# Side-chain replacements in a minibinder against an ANTAR domain-containing protein

The target was an ANTAR domain-containing protein from Mycobacteriaceae.

Target sequence: MAVLHGFLTEHDGYDDGKVQQCAEGVLVGLKRCTVDAASGEIDKVSARHHLDSRRVAHALVRLAQGVEPEADSNATAVARYEWGALLAGRRS

Starting binder sequence: SESREELRRRFYRTLLVKPRKRVEAAKEAGFSPGAVRRLERRLQKQLNEAVDEAVEIVLKILAR

Computed backbone of the complex, before any changes:
């Protein structure tokens, strides 16, 4: 239902579908997991911290890009806590 | 290690799973063929952009 509603209302700006997929791709690439596992991880992190998963996905992508956030947000702090080591490449 | 092209192909195949499910759901919900084609085009554009962006991010991290 949400997919169909979003299609009809034209949700544009930073399209949350693109950001979600990019966040999933970052996790799939670094952890070599399925897209469902990546989605699930983002959802679990979001639920654990009582945050909107779209905001968490966006924070993950920006952190992975190495872009300094213009304002500290709860989502950015959570992403740094949960994925900072992964994004720093300290797995070998 | 994976080349850029190999990573792009793996990402594309992996990330395509969810957009395909969304298109199937729209068909099952009875959306018109025109509405489904519009959705497919939008999701394909989103997928291509997401893959390109994720490939660049991951290659940069792994190159470190």
């Amino acid at each position: 239902m949400a997919v169909l509603h979003g299609f009809l209302t034209e949700h544009d700006g930073y399209d949350d579908g693109k950001v979600q997929q990019c966040a999933e791709g970052v996790l799939v690439g670094l952890k070599r997991c399925t897209v469902d596992a990546a989605s699930g991880e983002i959802d679990k992190v979001s639920a654990r911290h009582h945050l909107d998963s779209r905001r968490v996905a966006h924070a993950l992508v920006r952190l992975a890009q190495g872009v300094e956030p213009e304002a500290d947000s709860n989502a950015t702090a959570v992403a740094r806590y949960e994925w900072g080591a992964l994004l720093a490449g300290r797995r070998s | 290690s994976e080349s850029r092209e190999e990573l792009r192909r793996r990402f594309y195949r992996t990330l395509l799973v969810k957009p395909r499910k969304r298109v199937e759901a729209a068909k099952e919900a009875g959306f018109s063929p025109g509405a489904v084609r519009r959705l497919e085009r939008r999701l394909q554009k989103q997928l291509n952009e997401a893959v390109d962006e994720a490939v660049e991010i991951v290659l940069k991290i792994l190159a470190r």

All structures and binding outcomes described here were computed rather than measured.

## 1. F11Q and A54Y

Scoring of F11Q with A54Y placed the variant far below the starting design in predicted binding. In the binder, F11 on helix 1 had covered target G25, V28 and G29, while A54 on helix 2 also met G25. No reliable pose emerged. Glycines let a partner helix approach closely, so a polar glutamine or a bulky tyrosine may have disrupted a snug, nonpolar fit.

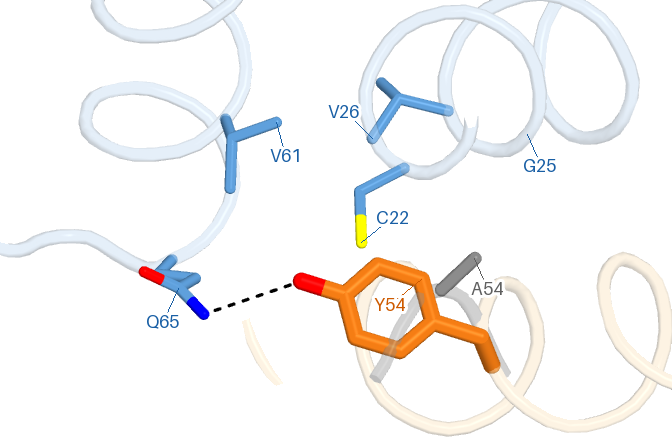
A54Y beside target C22, G25 and V26, with the old side chain in gray, the new in orange and target residues in blue. The close-ups each come from a single predicted structure, whose polar contacts are dashed; the text counts only contacts that most of the models share.

## 2. R22F and A35S

The binder with R22F and A35S was expected to bind far less avidly than the starting design. Neither R22 on helix 1 nor A35 on helix 2 had touched the target consistently, and the variant could not be placed with confidence. The contacts did not explain this loss.

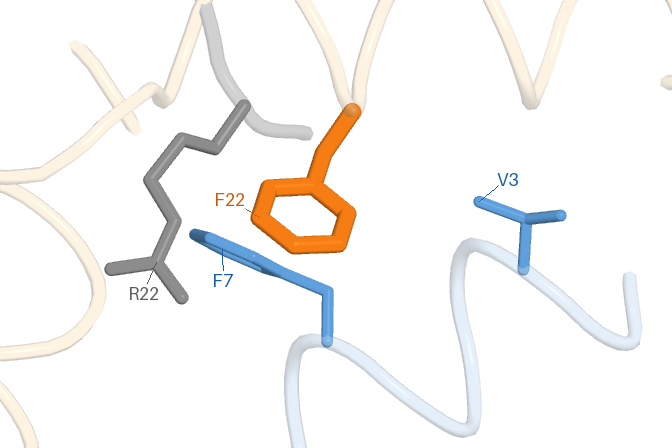
R22F near target V3 and F7.

## 3. T14I and R42W

Introducing T14I and R42W gave much looser predicted binding. T14 on helix 1 had rested against target V28 and V35, whereas R42 on helix 2 only grazed target F7. Either bulkier side chain might have crowded the interface, but without a dependable pose the cause remained open.

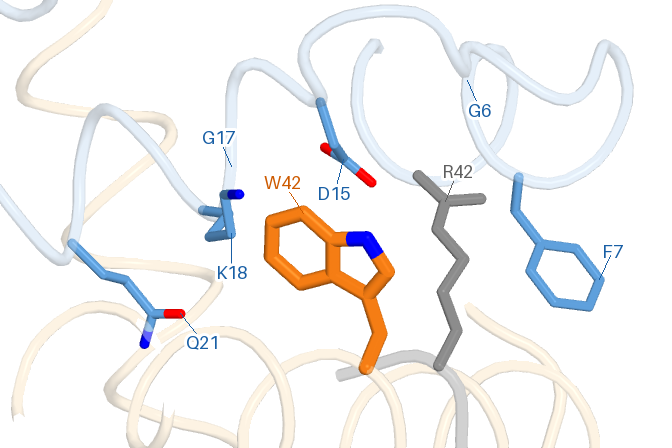
R42W, overlaid on the earlier design's pose, with target F7, D15 and K18.

## 4. R42F and R64Q

Scoring placed R42F with R64Q above the starting design in predicted binding. F42 lay against target H5, and the terminal Q64 hydrogen-bonded to the backbone of target L87 and A88, where arginine had only brushed A88. Binder R10 and T14 gained contacts, although L15 lost its hydrogen bond to target Q21 and L39 left target F7.

Firmer contacts at two marginal positions may have explained the gain, but neither replacement was tested alone. Both were carried forward in the current lead.

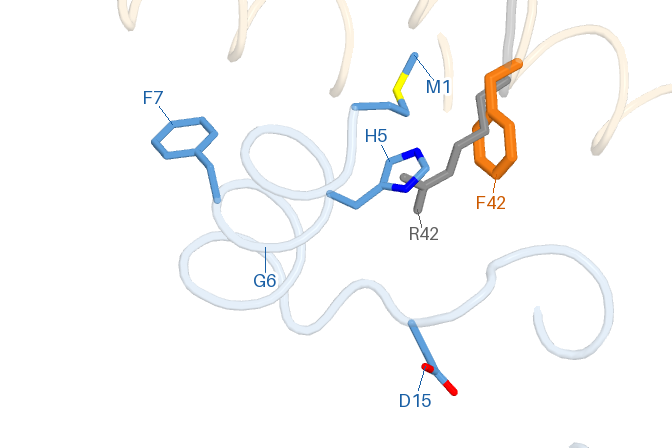
R42F with target M1, H5 and F7.

## 5. L43V and A54R

With L43V and A54R, the binder was predicted to bind far less avidly than the current lead. On helix 2, L43 had touched target Y14 and A54 had faced target G25. As with A54Y, no credible complex was obtained, suggesting little room at position 54, although shortening L43 may also have mattered.

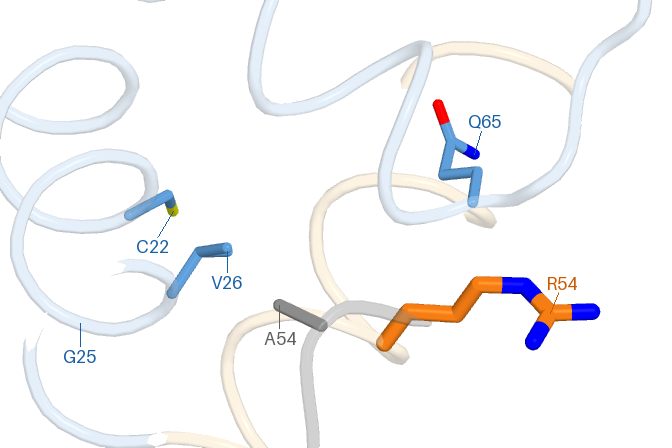
A54R among target C22, G25, V26 and Q65.

## 6. F42Y and V58A

Modelled binding loosened greatly when F42Y and V58A were introduced. The ring at position 42 moved from target H5 to a hydrogen bond with target D16. On helix 2, V58 had nestled against target V26, G29 and L30, but alanine kept no stable contact. Vacating that hydrophobic patch seemed the likelier cause, though the tyrosine could not be excluded.

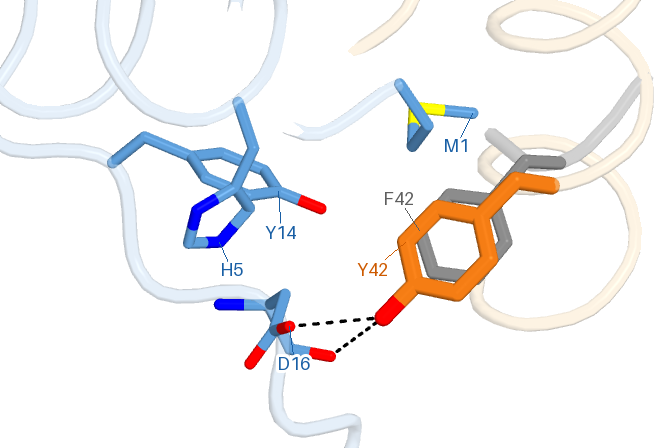
F42Y with target H5, Y14 and D16.

## 7. F11I and R38E

F11I with R38E ranked above the current lead in predicted binding. I11 stayed against target G25 and G29 but gave up V28, which binder L15 took up while leaving target E24. On helix 2, E38 settled against target M1, which arginine had scarcely reached.

A smaller hydrophobic side chain may have suited the glycine surface better, though the glutamate could equally have contributed. The current lead now carried both replacements, along with R42F and R64Q.

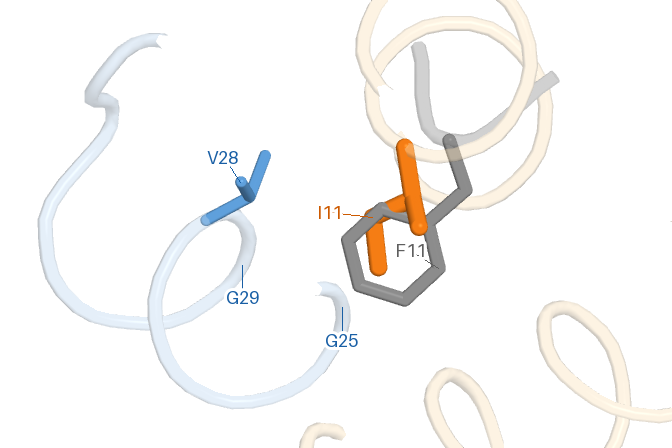
F11I facing target G25, V28 and G29.

## 8. F31V and L43W

The variant bearing F31V and L43W was expected to bind much less avidly than the current lead. F31, in the loop between the binder's helices, had leaned on target L4, while L43 had no persistent contact in this lead. The new pose was unreliable. Valine may have been too short to reach L4, or tryptophan too large to accommodate.

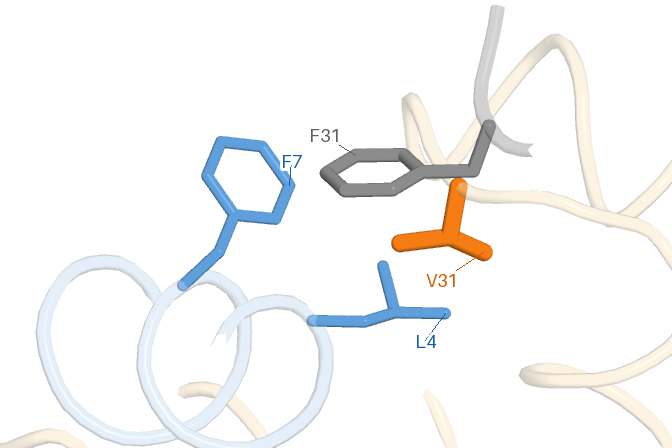
F31V, superimposed on the earlier design's pose, with target L4 and F7.

## 9. T14S and Q46E

Introducing T14S and Q46E left predicted binding about steady, and neither was retained. S14 kept target V28, lost T34 and hydrogen-bonded to the backbone of V35. E46 on helix 2 preserved the glutamine's contacts with target G17, K18 and Q21 and added a hydrogen bond to target Y14. The new bonds may only have repaid the cost of displacing water.

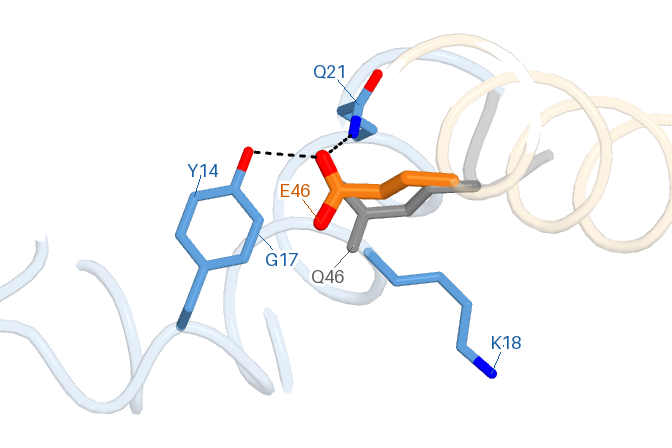
Q46E among target Y14, G17, K18 and Q21.

## 10. T14S and I61V

Scoring put T14S with I61V roughly level with the current lead in predicted binding. S14 again bonded to the backbone of target V35. Near the end of helix 2, V61 reached target L30 and L87 just as isoleucine had, suggesting that this patch accepted a slightly smaller branched side chain.

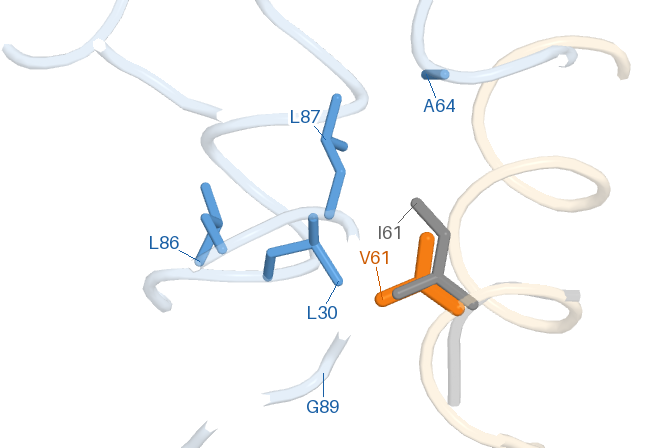
I61V beside target L30, L86 and L87.

## 11. T14S and F42E

The binder with T14S and F42E was predicted to bind about as avidly as the current lead. Serine behaved as before. F42 only skimmed target H5 and Y14 in this lead, and glutamate formed a hydrogen bond to H5 instead. An aromatic ring therefore appeared dispensable at position 42.

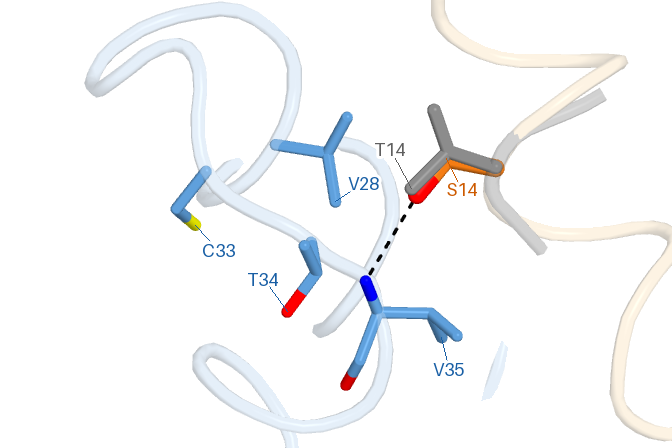
T14S with target V28, T34 and V35.

## 12. T14V and E38L

Computed binding held about steady with T14V and E38L. Valine, close to threonine in shape, kept the contacts with target V28, T34 and V35, implying that the hydroxyl was unnecessary. L38 lost touch with target M1, which suggested that this contact was not essential either.

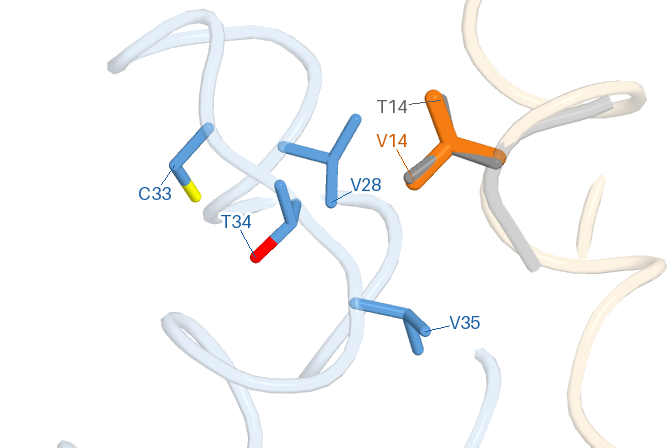
T14V against target V28, T34 and V35.

## 13. L7M and R10I

In predicted binding, L7M with R10I scored about level with the current lead. Position 7 on helix 1 remained at the fringe, near target G29. R10 had hydrogen-bonded to the backbone of target V28 and G29 while lying against the similarly charged target R32. Isoleucine kept only the R32 contact, so relief from repulsion may have offset the lost bonds.

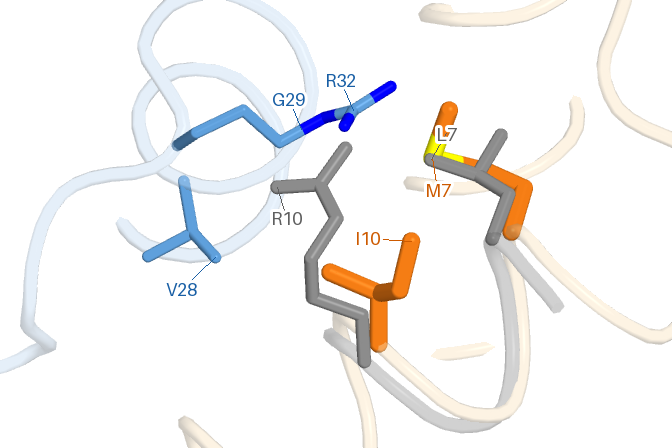
R10I and L7M near target V28, G29 and R32.

## 14. Q46S and A54W

With Q46S and A54W, the binder was expected to bind far less avidly than the current lead. S46 still hydrogen-bonded to target Q21 but no longer reached target G17 or K18. W54 exchanged target G25 for C22, V26, V61, A64 and Q65, while binder I11, E53 and I57 lost target G25, C22 and V26, respectively.

Despite its broad contacts, the indole probably wedged the helices away from the target. This reading agreed with A54Y and A54R, although each came with a second replacement.

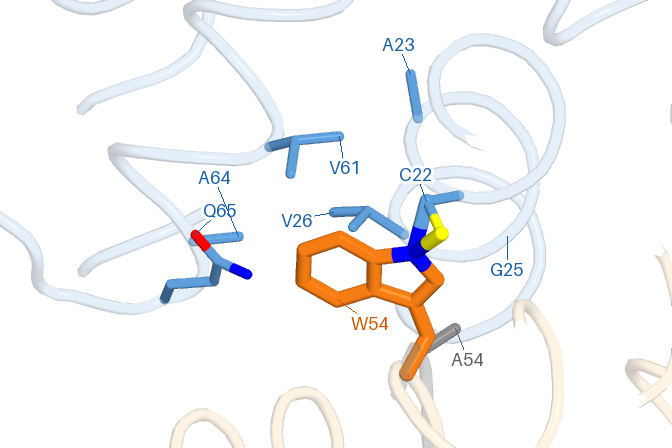
A54W among target C22, G25, V26, V61 and Q65.

## 15. R10W and L39Y

Introducing R10W and L39Y made little difference to predicted binding. W10 lay along target V28 and R32, keeping the hydrogen bond to the V28 backbone but not to G29. On helix 2, Y39 retained target L8 and lost L4. Both sites apparently had room for an aromatic ring, without net benefit.

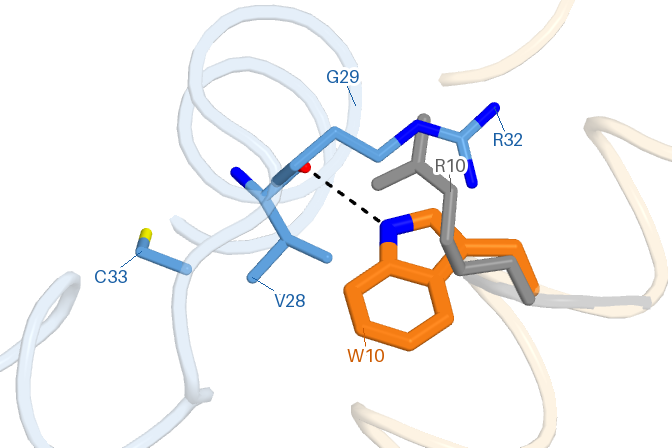
R10W beside target V28, G29 and R32.

## 16. E49W and V58W

Scoring of E49W with V58W placed predicted binding below that of the current lead. On helix 2, W49 kept target K18 and added C22. W58 retained target G29 and L30 but traded V26 for R90, and binder I11, L15 and L62 each lost a contact. Excess bulk may have disturbed the close fit, though the two tryptophans were not tested separately.

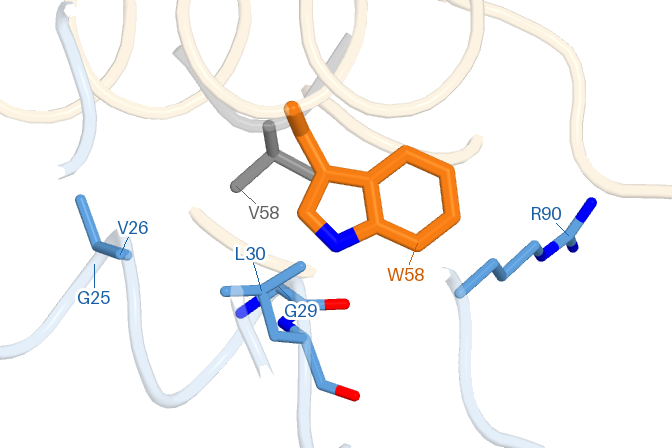
V58W with target V26, G29, L30 and R90.

## 17. R22M and K60R

The binder carrying R22M and K60R was expected to bind about as avidly as the current lead. In this lead R22 formed a salt bridge with target D12, whereas methionine lay against target F7 and H11. On helix 2, R60 hydrogen-bonded to the backbone of target A64, where lysine had only grazed target Q65. These gains plausibly balanced the lost ion pair, and neither replacement was kept.

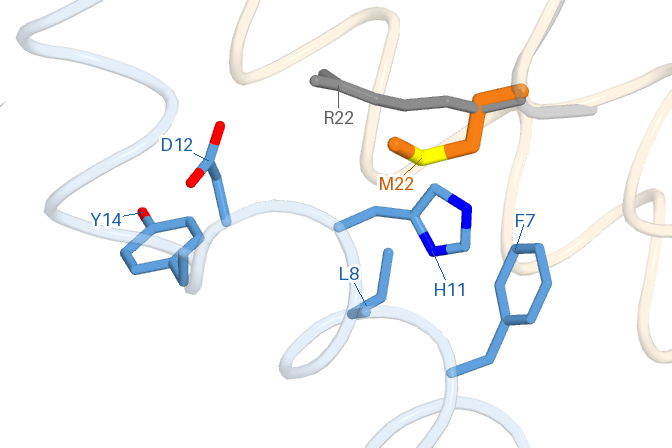
R22M near target F7, H11 and D12.

## The best design and what the predictions favored

The best design was variant 7, which combined F11I, R38E, R42F and R64Q. Its predicted binding ranked far above that of the start, and its interface was modelled with confidence.

Final binder sequence: SESREELRRRIYRTLLVKPRKRVEAAKEAGFSPGAVRELERFLQKQLNEAVDEAVEIVLKILAQ

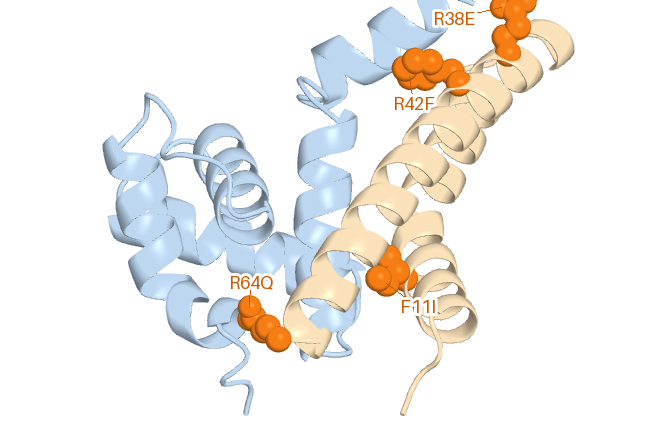
The final complex, with the target in pale blue, the binder in pale orange and side chains that differ from the start as orange spheres.

The predictions favored a compact hydrophobic face against the target helix bearing G25, V26, V28, G29 and L30. In the binder, this meant aliphatic side chains at I11, L15, I57, I61 and L62, alanine at 54 and a medium-sized valine at 58. Binder F31 and L39 supplied further hydrophobic cover for target L4.

Polar contacts surrounded this core. Binder E2 and K18 paired with target R32 and E24, while binder Q46, E53 and Q64 hydrogen-bonded to target Q21, Q65 and the L87–A88 backbone, respectively. Binder positions 10 and 38 tolerated varied chemistry, 14 accepted serine or valine, and 42 accepted phenylalanine or glutamate.

Because replacements came in pairs, individual liabilities were inferred. The predictions argued most consistently against bulk at binder position 54, opposite target G25. They also disfavored variants that shrank or greatly enlarged V58, made position 11 polar or shortened F31.